Scientist: The binder covers a helical surface of a fungal prefoldin, with hydrophobic side chains bordered by polar and charged ones.

The target sequence is MSKDIETQILKYEKFVNDTLKPKLKNELDLRDKIYDEISEYSKLNTKIEFIMENNLKKLRTKVDLGSNFYVNAEVKAEKHSEEIAKIKSHIKLVLETIQQILDLNSQEEE

The starting design, a 70-residue minibinder, is PSAEEIAERVTRRVEKYREAGLLTEEQFESFLRKIEAAAQEPGKAAFIQVLLELLKVAIAEMPRQIANNN

Computed backbone of the complex, before any changes:
Amino acid sequence: MSKDIETQILKYEKFVNDTLKPKLKNELDLRDKIYDEISEYSKLNTKIEFIMENNLKKLRTKVDLGSNFYVNAEVKAEKHSEEIAKIKSHIKLVLETIQQILDLNSQEEE
Amino acid sequence: PSAEEIAERVTRRVEKYREAGLLTEEQFESFLRKIEAAAQEPGKAAFIQVLLELLKVAIAEMPRQIANNN
């Protein structure tokens, strides 16, 4: 059993912990912030709909602006969702490859 | 497991790296040739070397200059 292999594996595990996991957390935080913004905008739209029920037609243009906001917010959230999936896949690949090396190395002993 | 079974498992691992966008077409073909060669050697050391090379790809930073690979 080579201690050089185990030392190299520790380097890659450190990469997961020090690089990939922090990137994942940052992307999750950014996506969560977008969803919080969507929630706040939805509350505003509810207030606007109540005002419009009181015959205040001047506010209908906010419905159009609100549609652009939701489209733009969903595009941003999807971008972060895509990056999250890539980072999760990257972490998975590294950890599974490390495990396969460890399995093969232990089988060498006969 | 047999050398053929190990080769199949390592090939599947390389395919996962390609599916994740971590390998160029040239790199993918190169790894496949290395697996075939590893299957002709006794023991498992050549297969472990292939997997270690995959890990090097996993830590390479996308579109950056590599400072020095010592």

How do they meet?

Colleague: The binder's third helix lies against target residues including Y12, F15, V94, T97 and I101, while its first helix reaches L93, E96 and Q100. All structures and binding effects here are computed rather than measured, and could be mistaken.

Scientist: Take L to K at binder position 55, where the leucine rests against target Y12, V94, T97 and I98. Is there any binding benefit?

Colleague: None; it is predicted to be a large liability. No reliable binding arrangement emerges, probably because a charged group is costly to bury in such a nonpolar patch. The starting sequence remains the working design.

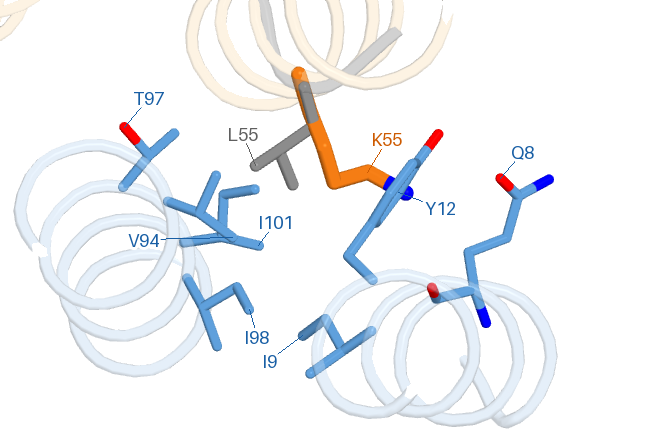
L to K at 55 near target Y12, V94 and I98, overlaid on the earlier pose, with the old side chain gray, the new orange and target residues blue. Each close-up shows one of several predicted models, with close polar atoms joined by dashes; only those that persist from model to model count as bonds in the text.

Scientist: Binder A58, in the third helix, hydrogen-bonds to target H90 through the backbone. Would A to E at position 58 be preferred over the working design?

Colleague: No, neither is predicted to bind better. The glutamate leans on target V94 but gains no charged partner, and the bond to H90 goes, as does binder R13's bond to target Q100. Gains and losses may cancel, and alanine stays.

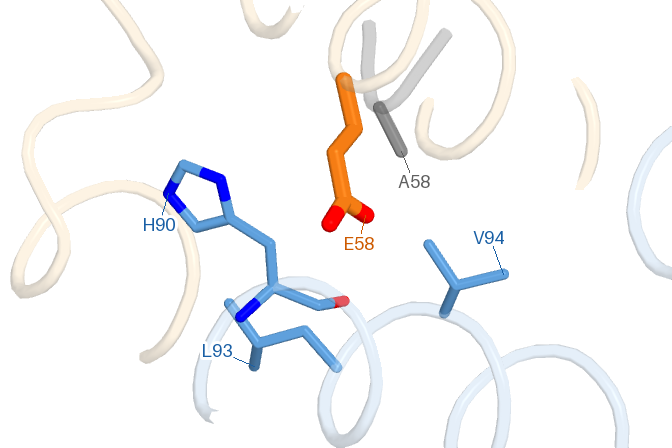
A to E at 58, beside target H90, L93 and V94.

Scientist: Binder L51 sits against target T97, Q100 and I101. What does L to I at position 51 do to binding?

Colleague: Decline, and the predicted drop is steep. The binder finds no dependable placement, so leucine stays. Isoleucine is just as greasy but branches closer to the backbone, which suggests that shape matters here.

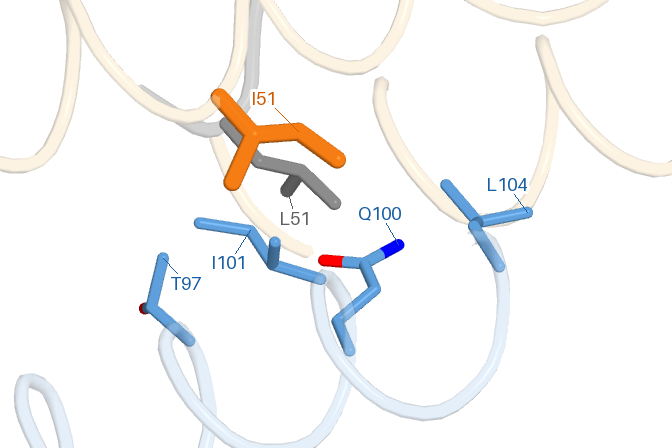
L to I at 51, beside target T97, Q100, I101 and L104.

Scientist: Binder K56, on the same helix, only grazes target Y12. Is binding better after K to D at position 56, or not?

Colleague: Much better, by prediction. The aspartate forms a salt bridge with target K11 and both hydrogen-bonds to and packs against Y12, while binder M62 gains contact with target L20. Replacing a positive charge near K11 with a negative one plausibly turns repulsion into attraction. D56 enters the working design.

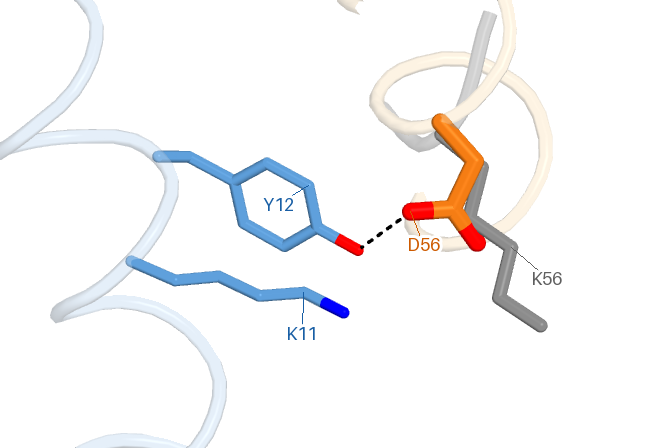
K to D at 56, beside target K11 and Y12.

Scientist: In the first helix, binder Y17 lies on target L93 and hydrogen-bonds to its backbone and to T97. Does Y to H at position 17 favor or disfavor binding?

Colleague: It strongly disfavors predicted binding. The binder shifts, histidine lands on target H90, and contacts with target Q100, Q107 and E108 are lost. The smaller, more polar ring may anchor this design less well. Tyrosine stays.

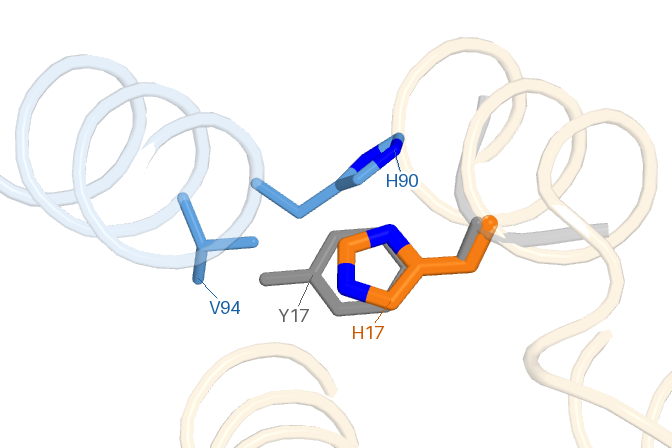
Y to H at 17 near target H90 and V94, with the old binder overlaid on the new pose.

Scientist: Binder R64, late in the third helix, has no consistent target contact. Does R to K at position 64 reduce binding?

Colleague: No, predicted binding holds. Lysine keeps the charge and makes no lasting contact either, so the target probably sees little difference. The working design keeps arginine.

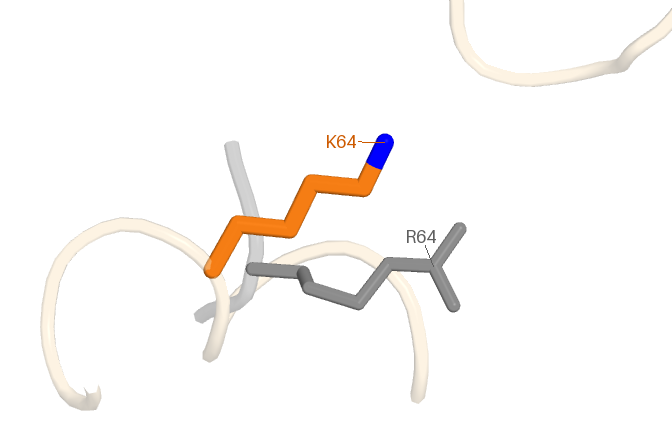
R to K at 64, with no target residue close enough to draw.

Scientist: Now L to I at position 55 with I to L at position 66. Binder L55 touches target Y12, V94, T97 and I98, and I66 touches target K23. Any benefit?

Colleague: Yes, a predicted benefit, and both changes are carried forward. I55 keeps to Y12 and T97, while L66 touches K23 and adds target I87. Binder Y17 now packs against T97, and binder L52 gains packing and a backbone hydrogen bond with Y12. The helices may seat more snugly, though neither change can be credited alone.

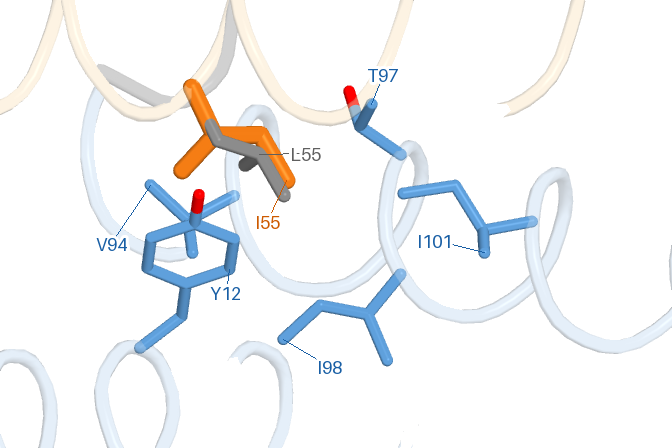
L to I at 55, among target Y12, V94, T97, I98 and I101.

Scientist: Binder R13, in the first helix, lies along target E96 and T97, salt-bridges to E96 and hydrogen-bonds to Q100. Binder P63 rests on target F15. Would R to L at position 13 with P to E at position 63 be preferred?

Colleague: No, the working design is expected to bind far better. The variant has no credible docked position. Leucine cannot make arginine's polar bonds, and glutamate brings charge near an aromatic ring; either or both could be responsible.

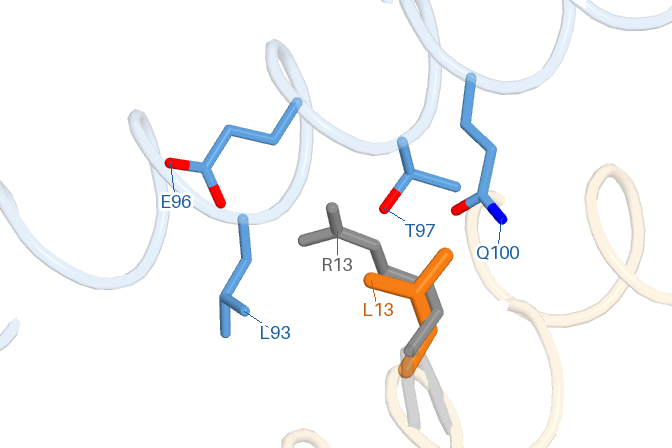
R to L at 13 near target E96, T97 and Q100, overlaid on the earlier pose.

Scientist: Consider Y to H at position 17 with I to L at position 55. Binder Y17 packs and hydrogen-bonds at target L93 and T97, and I55 touches target Y12 and T97. A verdict on the consequence?

Colleague: Decline, a large one in the prediction, with no settled arrangement on the target. Both positions touch T97, so altering them together may loosen that region. Neither change is kept.

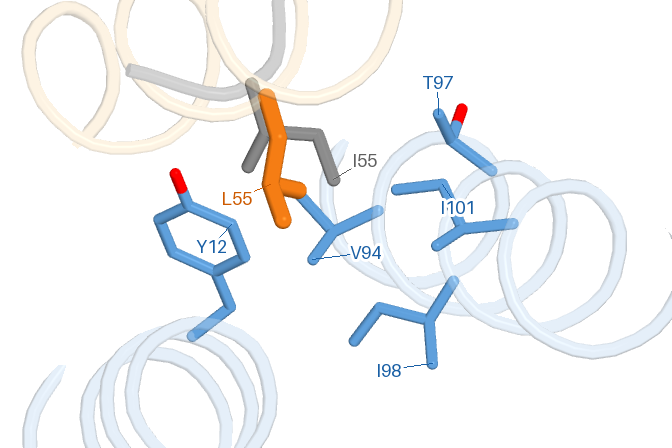
I to L at 55 near target Y12, V94 and T97, overlaid on the earlier pose.

Scientist: And Y to H at position 17 alone, replacing that same tyrosine at target L93 and T97 in the current working design? Is binding better, or not?

Colleague: Not better; it is predicted to be about unchanged, so tyrosine stays. Histidine keeps the L93 contact without the hydrogen bonds. This change was very costly before I55 and L66 arrived, so its effect seems to depend on the rest of the binder.

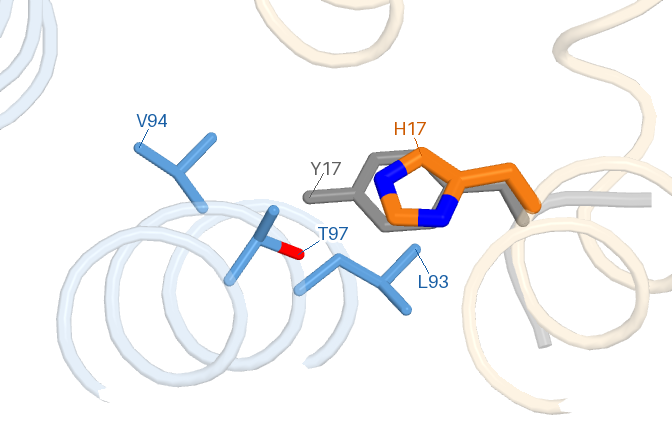
Y to H at 17, beside target L93, V94 and T97.

Scientist: Binder A3, in the first helix, makes no regular target contact, while I55 meets target Y12 and T97. How does A to S at position 3 with I to L at position 55 affect binding?

Colleague: It disfavors binding in the model, and both are dropped. Serine stays off the target. Leucine regains target V94 and I98, but binder Y17, L52 and M62 lose packing against T97, Y12 and V94 respectively. Leucine may gain contacts at its neighbors' expense, though an effect of serine cannot be excluded.

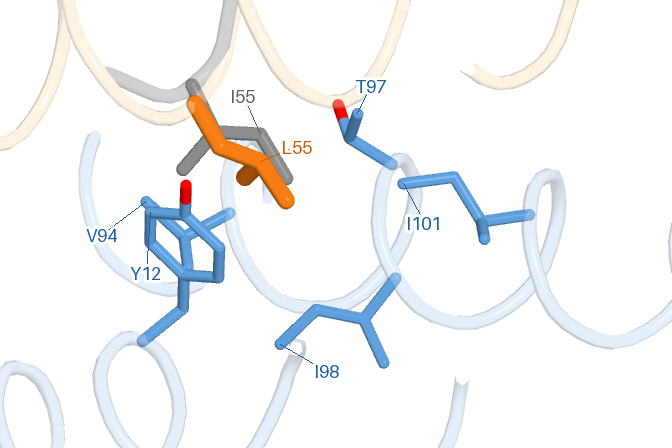
I to L at 55, among target Y12, V94, T97, I98 and I101.

Scientist: Does R to L at position 13 alone reduce binding? That arginine bonds to target E96 and Q100 and touches T97.

Colleague: Yes, predicted binding falls, so arginine stays. Leucine keeps only T97, and binder Y17 loses its packing there. Binder K16 takes over a salt bridge to E96, and binder A67 gains a backbone bond to target E83, but these apparently fail to replace a long side chain serving both E96 and Q100.

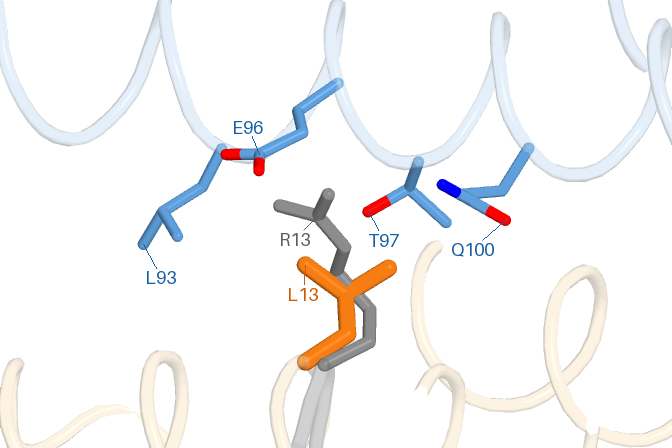
R to L at 13, beside target L93, E96, T97 and Q100.

Scientist: Pair R to L at position 13, the partner of target E96 and Q100, with K to T at position 44. Binder K44, in a loop, touches target Q107 and E108, with a backbone hydrogen bond to E108. Any benefit?

Colleague: None; the pair is a severe predicted liability and is discarded. No convincing complex forms. Shorter, uncharged threonine may weaken another attachment on top of the one lost at 13, although its effect alone is unknown.

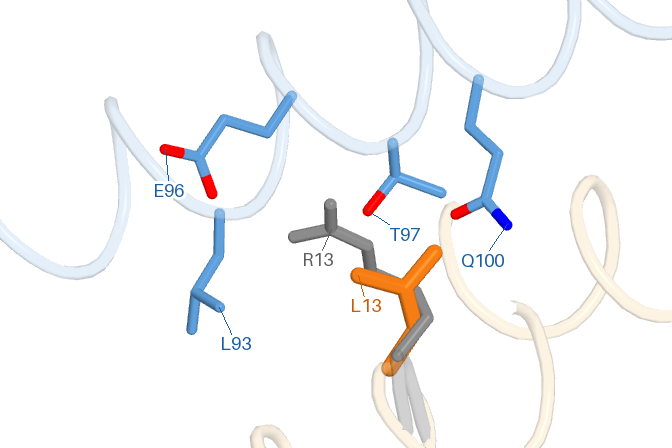
R to L at 13 near target L93, E96 and Q100, overlaid on the earlier pose.

Scientist: Would R to L at position 13 with Y to H at position 17 be preferred? The original residues together cover target L93, E96, T97 and Q100.

Colleague: No, the working design wins by a wide predicted margin, and the variant's placement is unresolved. Histidine was tolerated alone in this design, but perhaps the first helix cannot spare both sets of polar bonds at once.

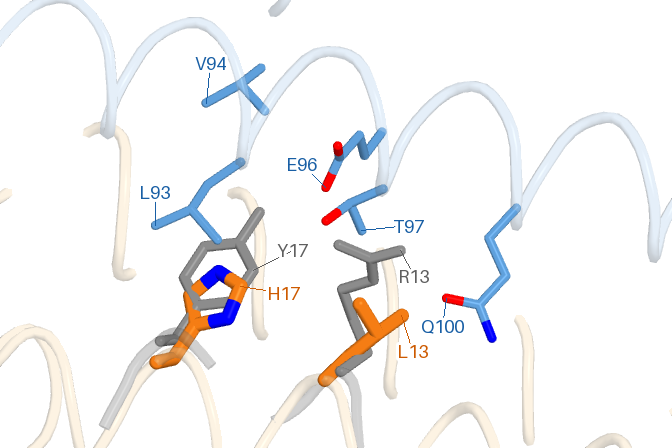
R to L at 13 and Y to H at 17 near target L93, E96, T97 and Q100, overlaid on the earlier pose.

Scientist: Binder M62, in the third helix, nestles among target F15, L20, H90 and V94. A verdict on M to Y at position 62?

Colleague: Decline, as modelled. Tyrosine keeps F15, L20 and H90 but trades V94 for target K23, while binder P63 loses F15 and L66 loses K23. The rigid ring probably crowds a space that flexible methionine fits, so M62 stays.

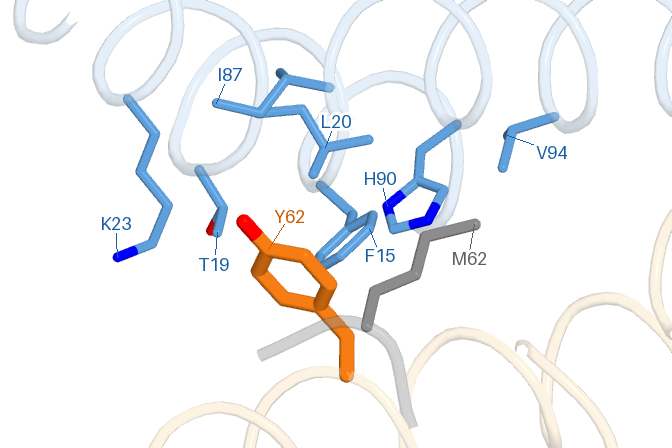
M to Y at 62, among target F15, L20, K23, H90 and V94.

Scientist: Take Y to F at position 17 with P to G at position 63. Binder Y17 packs and hydrogen-bonds at target L93 and T97, and P63 sits on target F15. Is binding better, or not?

Colleague: Better, yes, in the prediction, and both join the working design. F17 still covers L93 and T97 without the hydroxyl, G63 just brushes F15, and binder Q65 gains a hydrogen bond to target K86. Ring packing may suffice at 17, and removing proline may relax the third helix, but their contributions cannot be separated.

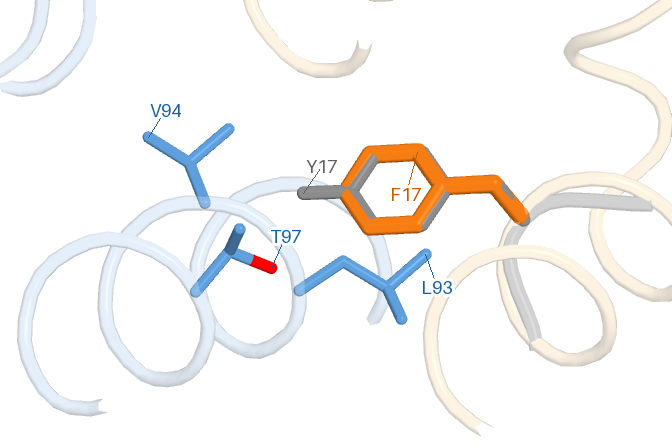
Y to F at 17, beside target L93, V94 and T97.

Scientist: Binder I55 contacts target Y12 and T97, and L66 contacts target K23. Does I to L at position 55 with L to I at position 66 favor or disfavor binding?

Colleague: It is predicted to do neither, so the working design stands. L55 adds target V94, while I66 leaves K23 and only skims target T19 and L20. The reverse swap helped earlier, so that advantage seems to depend on context, in a way the contacts don't explain.

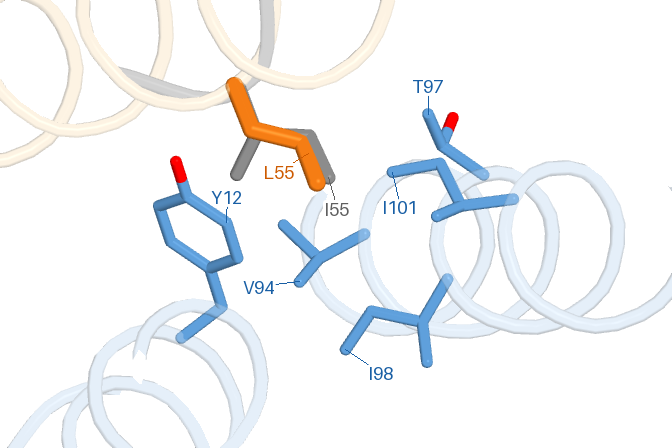
I to L at 55, among target Y12, V94, T97, I98 and I101.

Scientist: Which design comes out best overall?

Colleague: The one carrying F17, I55, D56, G63 and L66, which is predicted to bind far better than the start, with a confidently modelled interface.

Its sequence is PSAEEIAERVTRRVEKFREAGLLTEEQFESFLRKIEAAAQEPGKAAFIQVLLELIDVAIAEMGRQLANNN

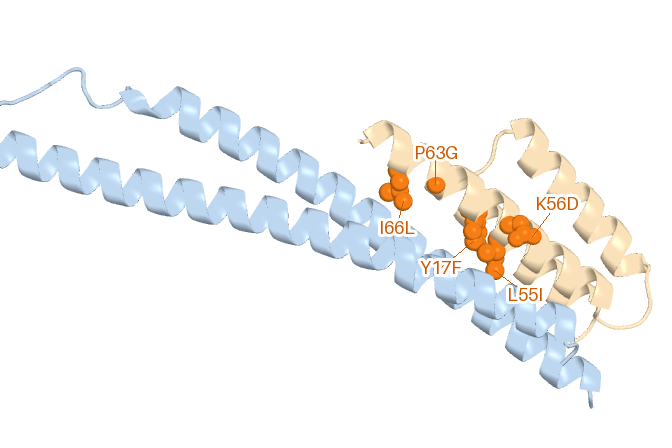
The final complex, with the target pale blue, the binder pale orange and side chains that differ from the start as orange spheres.

Scientist: What does this target want from a binder?

Colleague: The predictions favor a hydrophobic third helix with well-fitted shapes: leucine at binder position 51 against target T97 and I101, isoleucine or, in some contexts, leucine at 55 against Y12 and T97, and methionine at 62 by F15, H90 and V94. Binder I48, L52 and I59 extend that face, though they go unvaried.

Around it, they favor aspartate at 56 for target K11 and Y12, arginine at 13 for E96 and Q100, and an aromatic ring at 17 over L93 and T97. F17 and G63 are supported only as a pair, and binder K44 seems worth keeping near target E108.

They argue against lysine at 55, isoleucine at 51, tyrosine at 62 and leucine at 13. Histidine at 17 is risky, especially when another contact with the target is changed alongside it.